# A nanobody against a blowfly Kunitz domain

A lone phenylalanine, the only aromatic residue in the site, lay on a strand among aliphatic side chains and arginines. It belonged to the target, a BPTI/Kunitz inhibitor domain-containing protein from Lucilia cuprina, and the binder facing it was a nanobody. All structures and binding outcomes here were predicted by computation, and none was measured in an assay.

Target sequence: MKVIHIISLIVVLFATYSSGQRCLGGPVTSVCAGDPNIGQTGANCVARILWFYNTAIRQCRRMLYLGCGGNDNRWCSYIDCKLGCRRGRL

Starting nanobody: QVKLEESGGGLVQAGRSLRLSCAASEHNSSYNINGWFRQAPGKERESVAVIKRSGKILSYADSVKGRFTISRDNAKKTLYLQMNSLKPEDTAVYYCAAFDSKKIDLFSWGQGTQVTVSS

Backbone model:
């Protein structure tokens, strides 16, 4: 197994890790960019703590997500955000 | 800057009620959303109820709708959670929180109060 194959496995794991998160209020695919947005309330919108990537300080931070709407800069957990946004540190 | 202190937790039999209180030691106008959250052992902290300073209720968890009521008394700087018809699955540490809707990563937590519901 060459180093190239190991790197390819790692890249695939990170790509799949950043998509399809299974939490209430998580997006289908999370991104490491854009201003965070706490969303909006409504029927069946349950508030919860989610994470976002703060591009200005290059850190994952908590936010109160109101349960609906918002944008794709939202992550189900700190570790998901940290791992998913490691390569966005340019 | 905002200090939050929960009280009113304890051991209670299923079907009974408890009322939690959360006192704020300072009033900061930038914190305009309050909530109750809970965390059971080995689980992540989850939202229970969220309310605006205006008194508008923003959210209840589905598992507590019809049983729990969030309210606040702005003059006393106190947040309440009335918990009726308690179930064993409500057992958790309950935290109050204050949030800033503009600086969305600025918020404060209390130290928590244990609620244990026995069957």
């Amino acid at each position: 197994m060459k180093v190239i194959h190991i790197i390819s496995l790692i890249v695939v794991l990170f790509a799949t890790y950043s998509s399809g998160q299974r939490c209430l209020g998580g997006p289908v695919t999370s991104v490491c960019a854009g201003d965070p947005n706490i969303g909006q309330t409504g029927a069946n919108c349950v508030a919860r703590i989610l994470w976002f990537y703060n591009t200005a300080i290059r850190q994952c931070r908590r936010m109160l997500y109101l349960g609906c709407g918002g944008n794709d800069n939202r992550w189900c957990s700190y570790i998901d955000c940290k791992l998913g946004c490691r390569r966005g540190r340019l | 800057q905002v200090k939050l202190e929960e009280s009113g937790g304890g051991l209670v039999q299923a079907g009974r009620s408890l009322r939690l209180s959360c006192a704020a030691s300072e009033h900061n106008s930038s914190y305009n959303i309050n909530g109750w959250f809970r965390q059971a052992p080995g689980k992540e902290r989850e939202s229970v109820a969220v309310i605006k300073r205006s008194g508008k209720i923003l959210s209840y968890a589905d598992s507590v709708k019809g049983r729990f009521t969030i309210s606040r008394d702005n003059a006393k700087k106190t947040l309440y959670l009335q918990m009726n018809s308690l179930k064993p699955e409500d057992t958790a540490v309950y935290y109050c929180a204050a949030f800033d809707s503009k600086k969305i990563d600025l918020f404060s937590w209390g130290q928590g109060t244990q609620v244990t519901v026995s069957s």

Residues are numbered sequentially along each chain, without an antibody numbering scheme.

In the starting model, the binder's CDR3 covered a largely nonpolar surface that included the target's Ile38, Phe52, Met63 and Leu64, and formed a salt bridge with its Arg61. CDR2 lay against the target loop bearing Ala47, while the binder's framework residues Phe37 and Trp109 met the target's Ile49. Each trial mutated the running best, initially this design.

## CDR3 and the nonpolar surface

In trial 1, when the binder's Ile104 to Glu was introduced into the running best, predicted binding declined. The CDR3 isoleucine had nestled among the target's Pro36, Ile38, Phe52 and Met63, and with glutamate the complex could not be modelled reliably. Burying a carboxylate strips away its water, a cost these nonpolar neighbors probably could not repay.

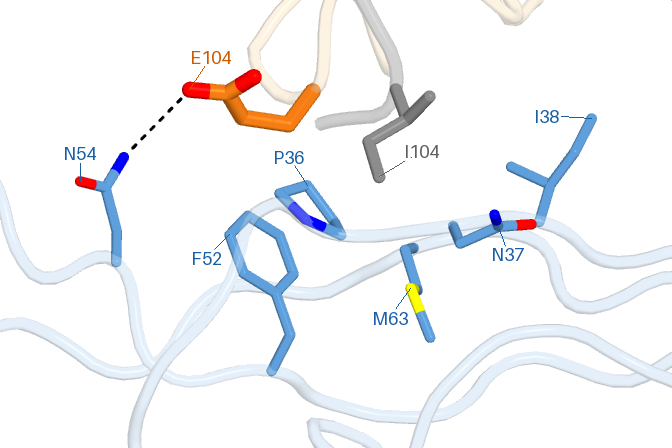
Ile104 to Glu near the target's Pro36, Ile38, Phe52 and Met63, with the old side chain gray, the new one orange and target residues blue. Only one of the repeated predictions is pictured each time, with dashes for its possible hydrogen bonds; some don't hold up in repeat predictions, and the text doesn't count them.

Trial 2 evaluated Phe99 to Leu, Asp105 to Tyr and Phe107 to Leu, which together hurt predicted binding. In CDR3, Phe99 had rested against the target's Ile49 and Leu64, Asp105 had touched its Phe52 and paired with Arg61, and Phe107 had leaned on its Arg62 and Met63. The mutant had no dependable placement. Two rings and a charge were removed at once, so no single loss could be blamed.

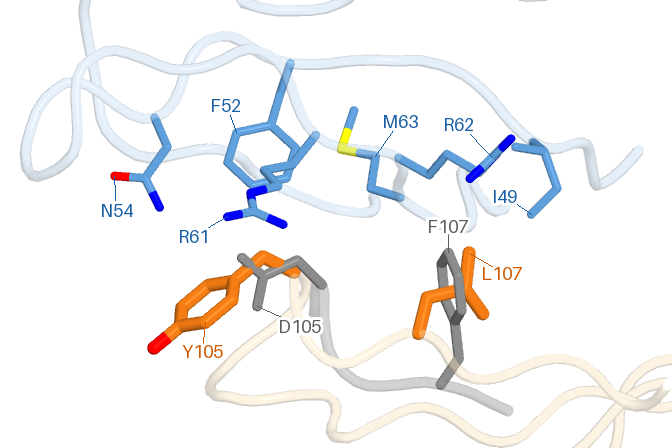
Asp105 to Tyr and Phe107 to Leu near the target's Phe52, Arg61, Arg62 and Met63.

## The CDR2 periphery and the body of CDR3

In trial 3, the binder's Lys52 to Asp mutant was expected to bind more avidly than the running best. Neither residue at this CDR2 position held a lasting contact with the target, so contacts did not explain the gain. A less positive binder might have suited the arginine-rich target, though that was conjecture. Asp52 was carried forward.

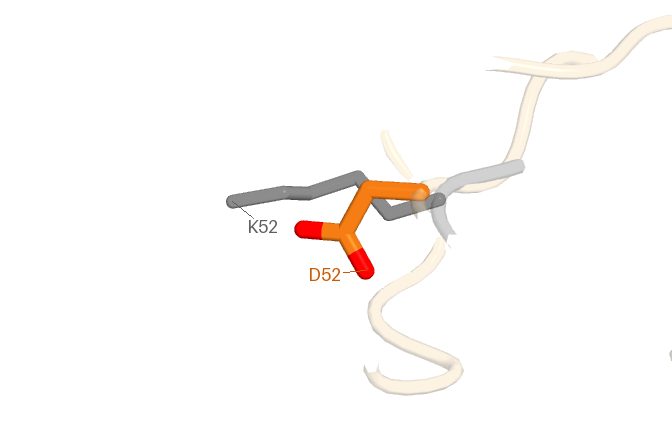
Lys52 to Asp in the binder, with no target residue close enough to be drawn.

In trial 4, the combination of Phe99 to Ile, Ser101 to Gly and Asp105 to Ile seemed, in the prediction, to strongly disfavor complex formation relative to the running best. The binder's Phe99 had spanned the target's Ile49 and Leu64, Ser101 had only grazed Ile38, and Asp105 had lain against Phe52 and Arg61. No trustworthy arrangement replaced these contacts. A lost ring, a looser backbone and a nonpolar group beside arginine were all possible causes.

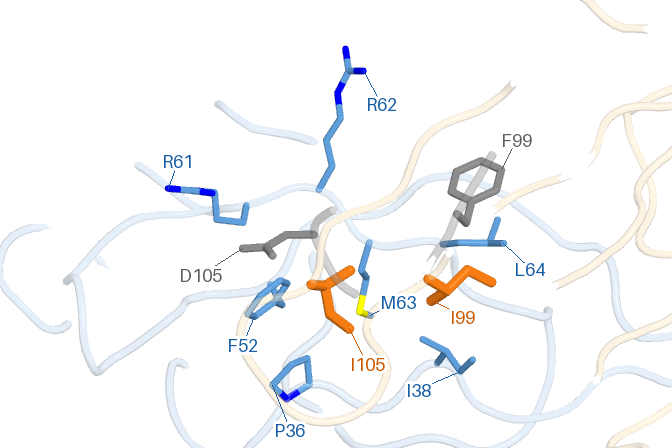
Asp105 to Ile and Phe99 to Ile near the target's Phe52, Arg61, Met63 and Leu64.

## The Ile38 and Ala47 loops

When Ile104 to Trp was introduced in trial 5, predicted binding held steady, and the running best stayed as it was. The tryptophan kept the target's Ile38, gave up Pro36, Phe52 and Met63, and reached Leu64, adding a hydrogen bond between the two backbones.

The binder shifted. Its Val50 met the target's Leu64, its Lys103 paired with Asp35, and its Ser47 settled against Ala47. However, its Ser47 and Ser59 lost their hydrogen bonds to the target's Ala47 backbone, and its Leu58 left Thr41. Gains and losses apparently cancelled.

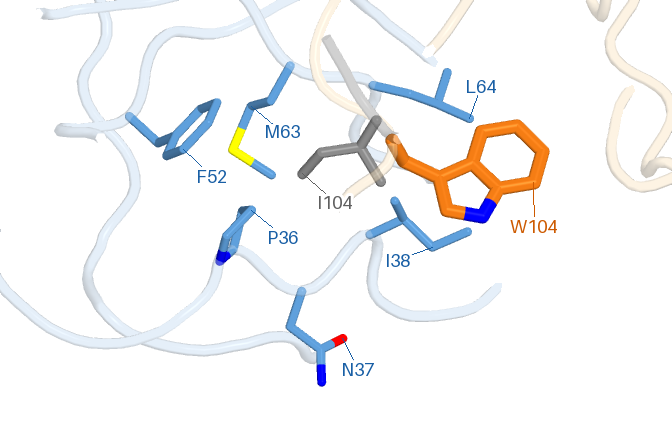
Ile104 to Trp near the target's Ile38, Phe52, Met63 and Leu64.

Trial 6 evaluated Ser59 to Met, which badly hurt predicted binding. This CDR2 serine had sat against the target's Ala47 and hydrogen-bonded to its backbone, whereas the mutant could not be placed with confidence. Methionine has no hydroxyl, so the loss of a polar anchor was a plausible explanation.

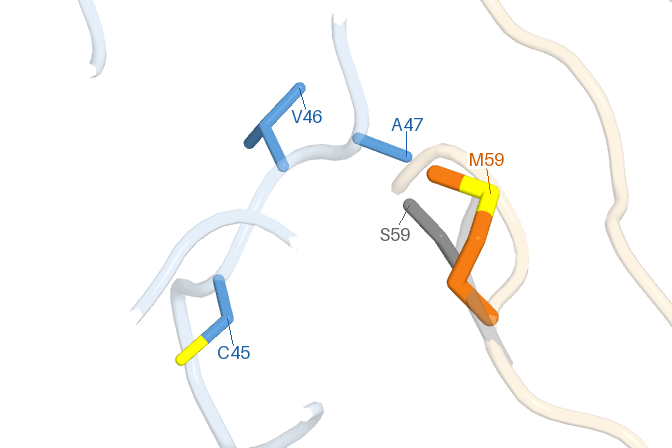
Ser59 to Met beside the target's Cys45, Val46 and Ala47.

The Ile104 to Phe mutant of trial 7 was expected to bind less avidly than the running best. Of the isoleucine's partners on the target, the ring retained only Ile38. The binder shifted much as it had with tryptophan, bringing its Val50 to the target's Leu64, moving its Leu58 from Thr41 to Leu66, and breaking the hydrogen bonds to Ala47. Phenylalanine seemed to pay for that movement without gaining tryptophan's backbone bond to Leu64.

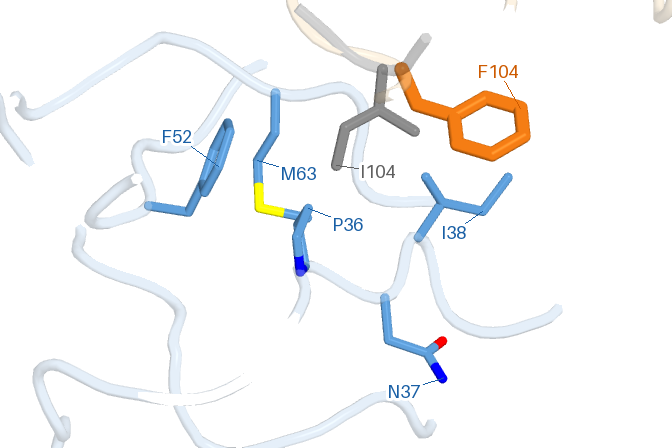
Ile104 to Phe near the target's Pro36, Ile38, Phe52 and Met63.

In trial 8, Ile104 to Leu with Phe107 to Tyr seemed to disfavor the modelled complex relative to the running best. Leucine kept the target's Pro36, Ile38 and Met63 but exchanged Phe52 for Asn37. The binder's Phe107 had touched the target's Arg62, while tyrosine found no regular partner. The binder's Ser47 also traded its hydrogen bond to the target's Ala47 for simple packing. Either conservative mutation could have been responsible.

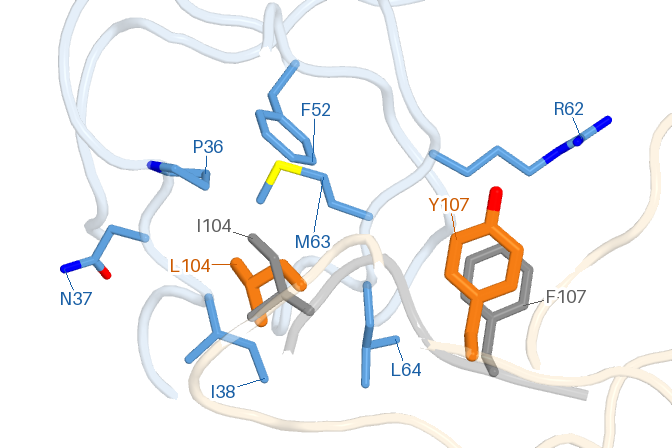
Ile104 to Leu and Phe107 to Tyr near the target's Pro36, Ile38, Arg62 and Met63.

## From Ile49 and Leu64 across to Ala47

When Phe99 to Leu was introduced alone in trial 9, predicted binding declined. The smaller side chain still reached the target's Leu64 but no longer its Ile49. The binder moved, and although its Phe107 gained the target's Met63, its Phe37 left Ile49 and both serine hydrogen bonds to Ala47 broke. The ring at 99 had probably braced the wider interface by bridging the two aliphatic residues.

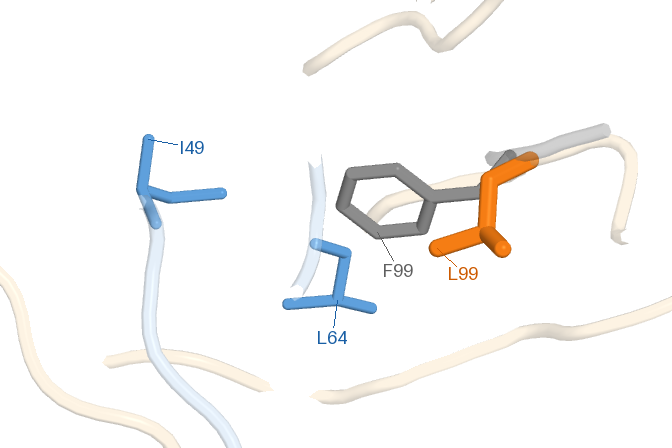
Phe99 to Leu beside the target's Ile49 and Leu64.

Trial 10 evaluated Ser59 to Met with Asp105 to Gln, which severely hurt predicted binding. The binder's serine had bonded to the target's Ala47 and its aspartate had touched Phe52 and Arg61, but the mutant's position was uncertain. Met59 alone had caused a similar drop, so this trial said little about glutamine.

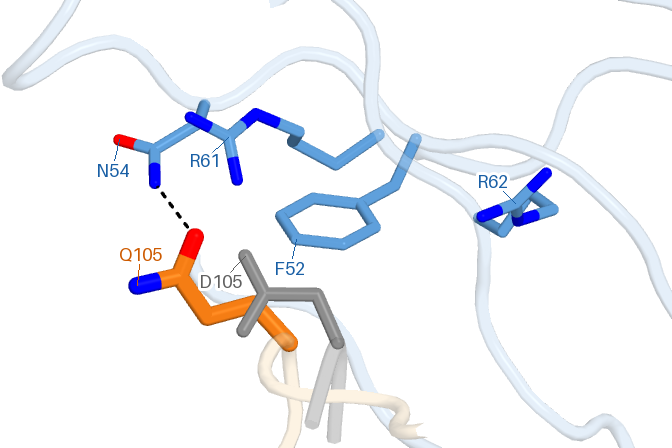
Asp105 to Gln near the target's Phe52, Asn54, Arg61 and Arg62.

In trial 11, the mutant combining Ser59 to Arg, Phe99 to Tyr and Ile104 to Glu was expected to bind far less avidly than the running best. The original residues had held the target's Ala47, its Ile49 and Leu64, and its patch around Ile38, respectively. No credible complex emerged. Glu104 had already been unfavorable alone, and arginine near a positively charged target may have added to the cost.

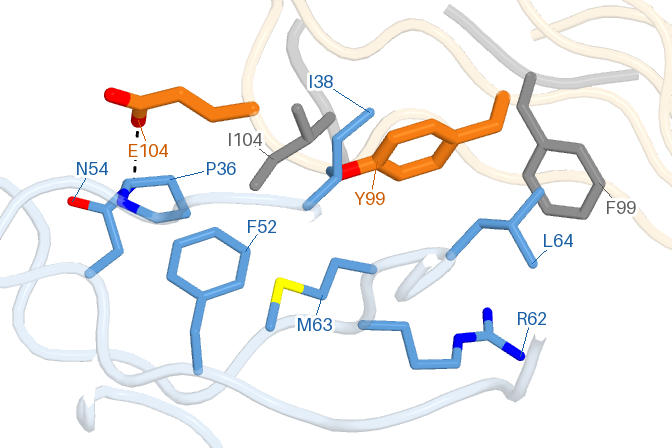
Ile104 to Glu and Phe99 to Tyr near the target's Ile38, Phe52, Met63 and Leu64.

In trial 12, Phe99 to Tyr with Ser101 to Leu seemed to disfavor the modelled complex relative to the running best. Tyrosine touched the target's Met63 and Leu64 and hydrogen-bonded to the Leu64 backbone, but let go of Ile49. Leucine pressed against the target's Ile38, which serine had merely brushed, and the binder's Phe107 moved from Arg62 to Leu64. The loss of Ile49 echoed trial 9, although the two mutations were not separated.

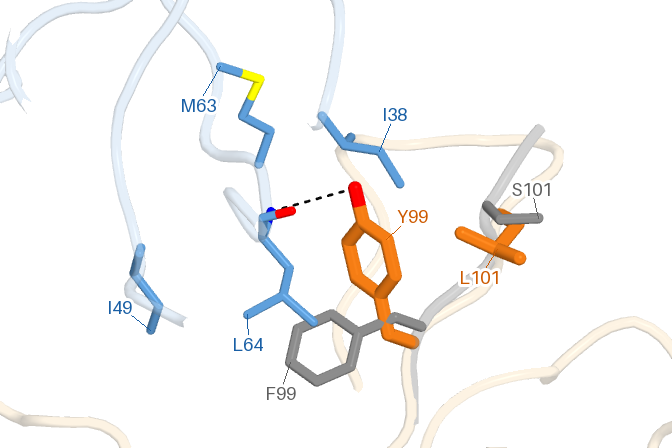
Phe99 to Tyr and Ser101 to Leu near the target's Ile38, Ile49, Met63 and Leu64.

When Ser59 to Tyr and Ile104 to Trp were introduced together in trial 13, predicted binding improved. Tryptophan again lay against the target's Ile38 and Leu64 and made the backbone bond to Leu64. Tyrosine preserved the hydrogen bond to the target's Ala47 while covering both Val46 and Ala47.

As the binder shifted, its Ser47 packed against the target's Ala47, Val50 reached Leu64, and Leu58 moved from Thr41 to Leu66. Its Asp105 and Phe107 lost packing against the target's Arg61 and Arg62, respectively. Since Trp104 alone had been neutral, Tyr59 made the difference in this pairing, perhaps by reaching Ala47 from a position where serine could not. Both mutations were carried forward.

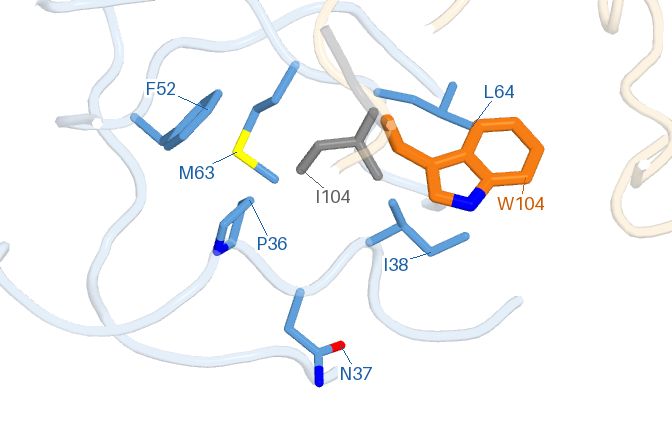
Ile104 to Trp near the target's Pro36, Ile38, Met63 and Leu64.

## The edge at Phe52 and Arg61

Trial 14 evaluated Asp105 to Glu, which helped predicted binding. In the running best, the binder's aspartate touched the target's Phe52 and formed a salt bridge with Arg61. Glutamate kept both interactions and also packed against Arg61, probably thanks to its extra methylene. Glu105 was carried forward.

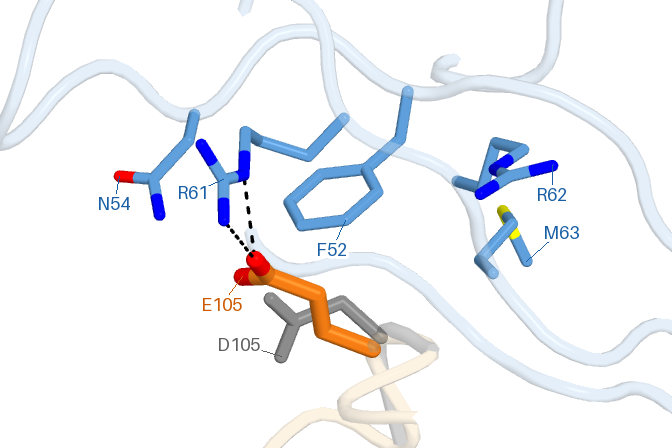
Asp105 to Glu near the target's Phe52, Asn54 and Arg61.

In trial 15, the mutant combining Leu58 to Asn, Lys103 to Phe and Phe107 to Ile was expected to bind more avidly than the running best. The binder's Lys103 had paired with the target's Asp35 and touched Pro36. Phenylalanine gave up the salt bridge but lay against Asp35, Pro36 and Phe52, a patch that the larger residue at 104 had partly vacated.

Asn58 lost leucine's contact with the target's Leu66, which the binder's Ile57 took over, and neither residue at 107 engaged the target consistently. The new ring was an attractive explanation, but it was never isolated. All three mutations were carried forward.

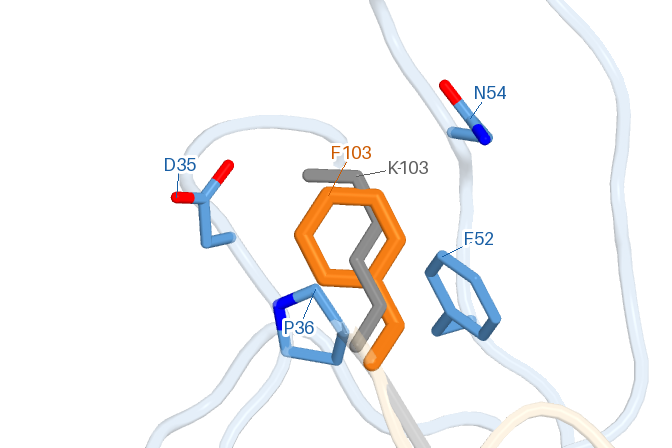
Lys103 to Phe near the target's Asp35, Pro36 and Phe52.

In trial 16, Glu105 to Gln seemed to leave the modelled complex about as favorable as the running best, which retained glutamate. Glutamine lost the salt bridge but still lay against the target's Phe52 and Arg61. Together with trial 14, this suggested that reach and packing mattered more here than charge.

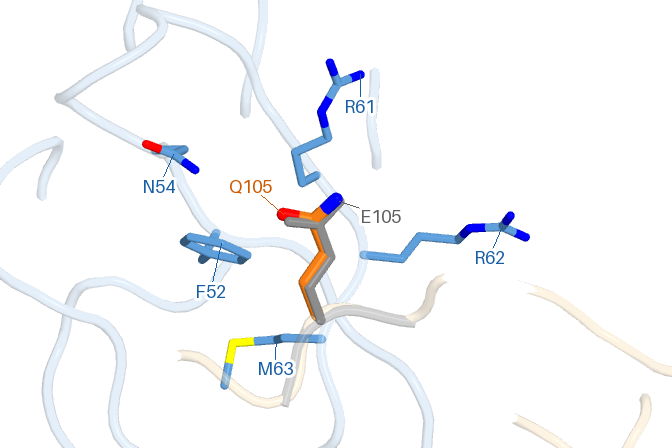
Glu105 to Gln near the target's Phe52, Asn54 and Arg61.

## The whole interface

The overall best came from trial 15 and carried Asp52, Asn58, Tyr59, Phe103, Trp104, Glu105 and Ile107. It was predicted to bind far better than the starting nanobody, with a confidently modelled interface.

Final nanobody: QVKLEESGGGLVQAGRSLRLSCAASEHNSSYNINGWFRQAPGKERESVAVIDRSGKINYYADSVKGRFTISRDNAKKTLYLQMNSLKPEDTAVYYCAAFDSKFWELISWGQGTQVTVSS

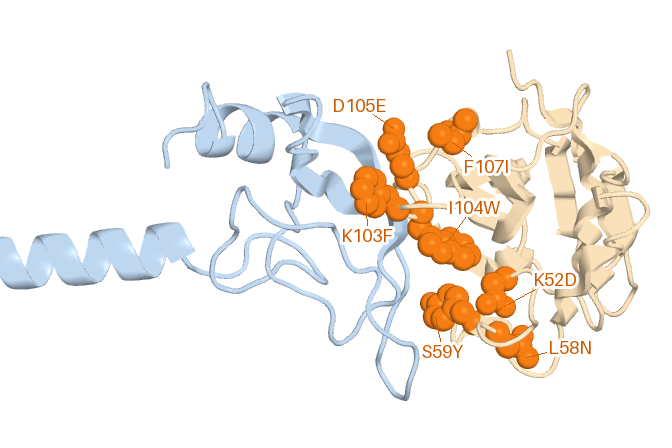
The final complex, with the target pale blue, the binder pale orange and side chains that differ from the start as orange spheres.

The predictions favored a nonpolar center flanked by backbone hydrogen bonds. The binder's position 99 did best with phenylalanine spanning the target's Ile49 and Leu64, supported by framework Phe37 and Trp109 on Ile49 and by Val50 on Leu64. Tryptophan at 104 paid off alongside tyrosine at 59, the former meeting the target's Ile38 and Leu64 and the latter its Thr41, Val46 and Ala47. The binder's Ser47, Tyr59, Trp104 and Leu106 supplied hydrogen bonds to the target backbone at Ala47, Leu64 and Arg62.

At the edge, the models favored a long polar side chain at binder position 105, either glutamate or glutamine, against the target's Phe52 and Arg61. They accommodated phenylalanine at 103 and preferred aspartate to lysine at 52. They argued against glutamate or phenylalanine at 104, methionine at 59, and replacements at 99 that gave up the target's Ile49.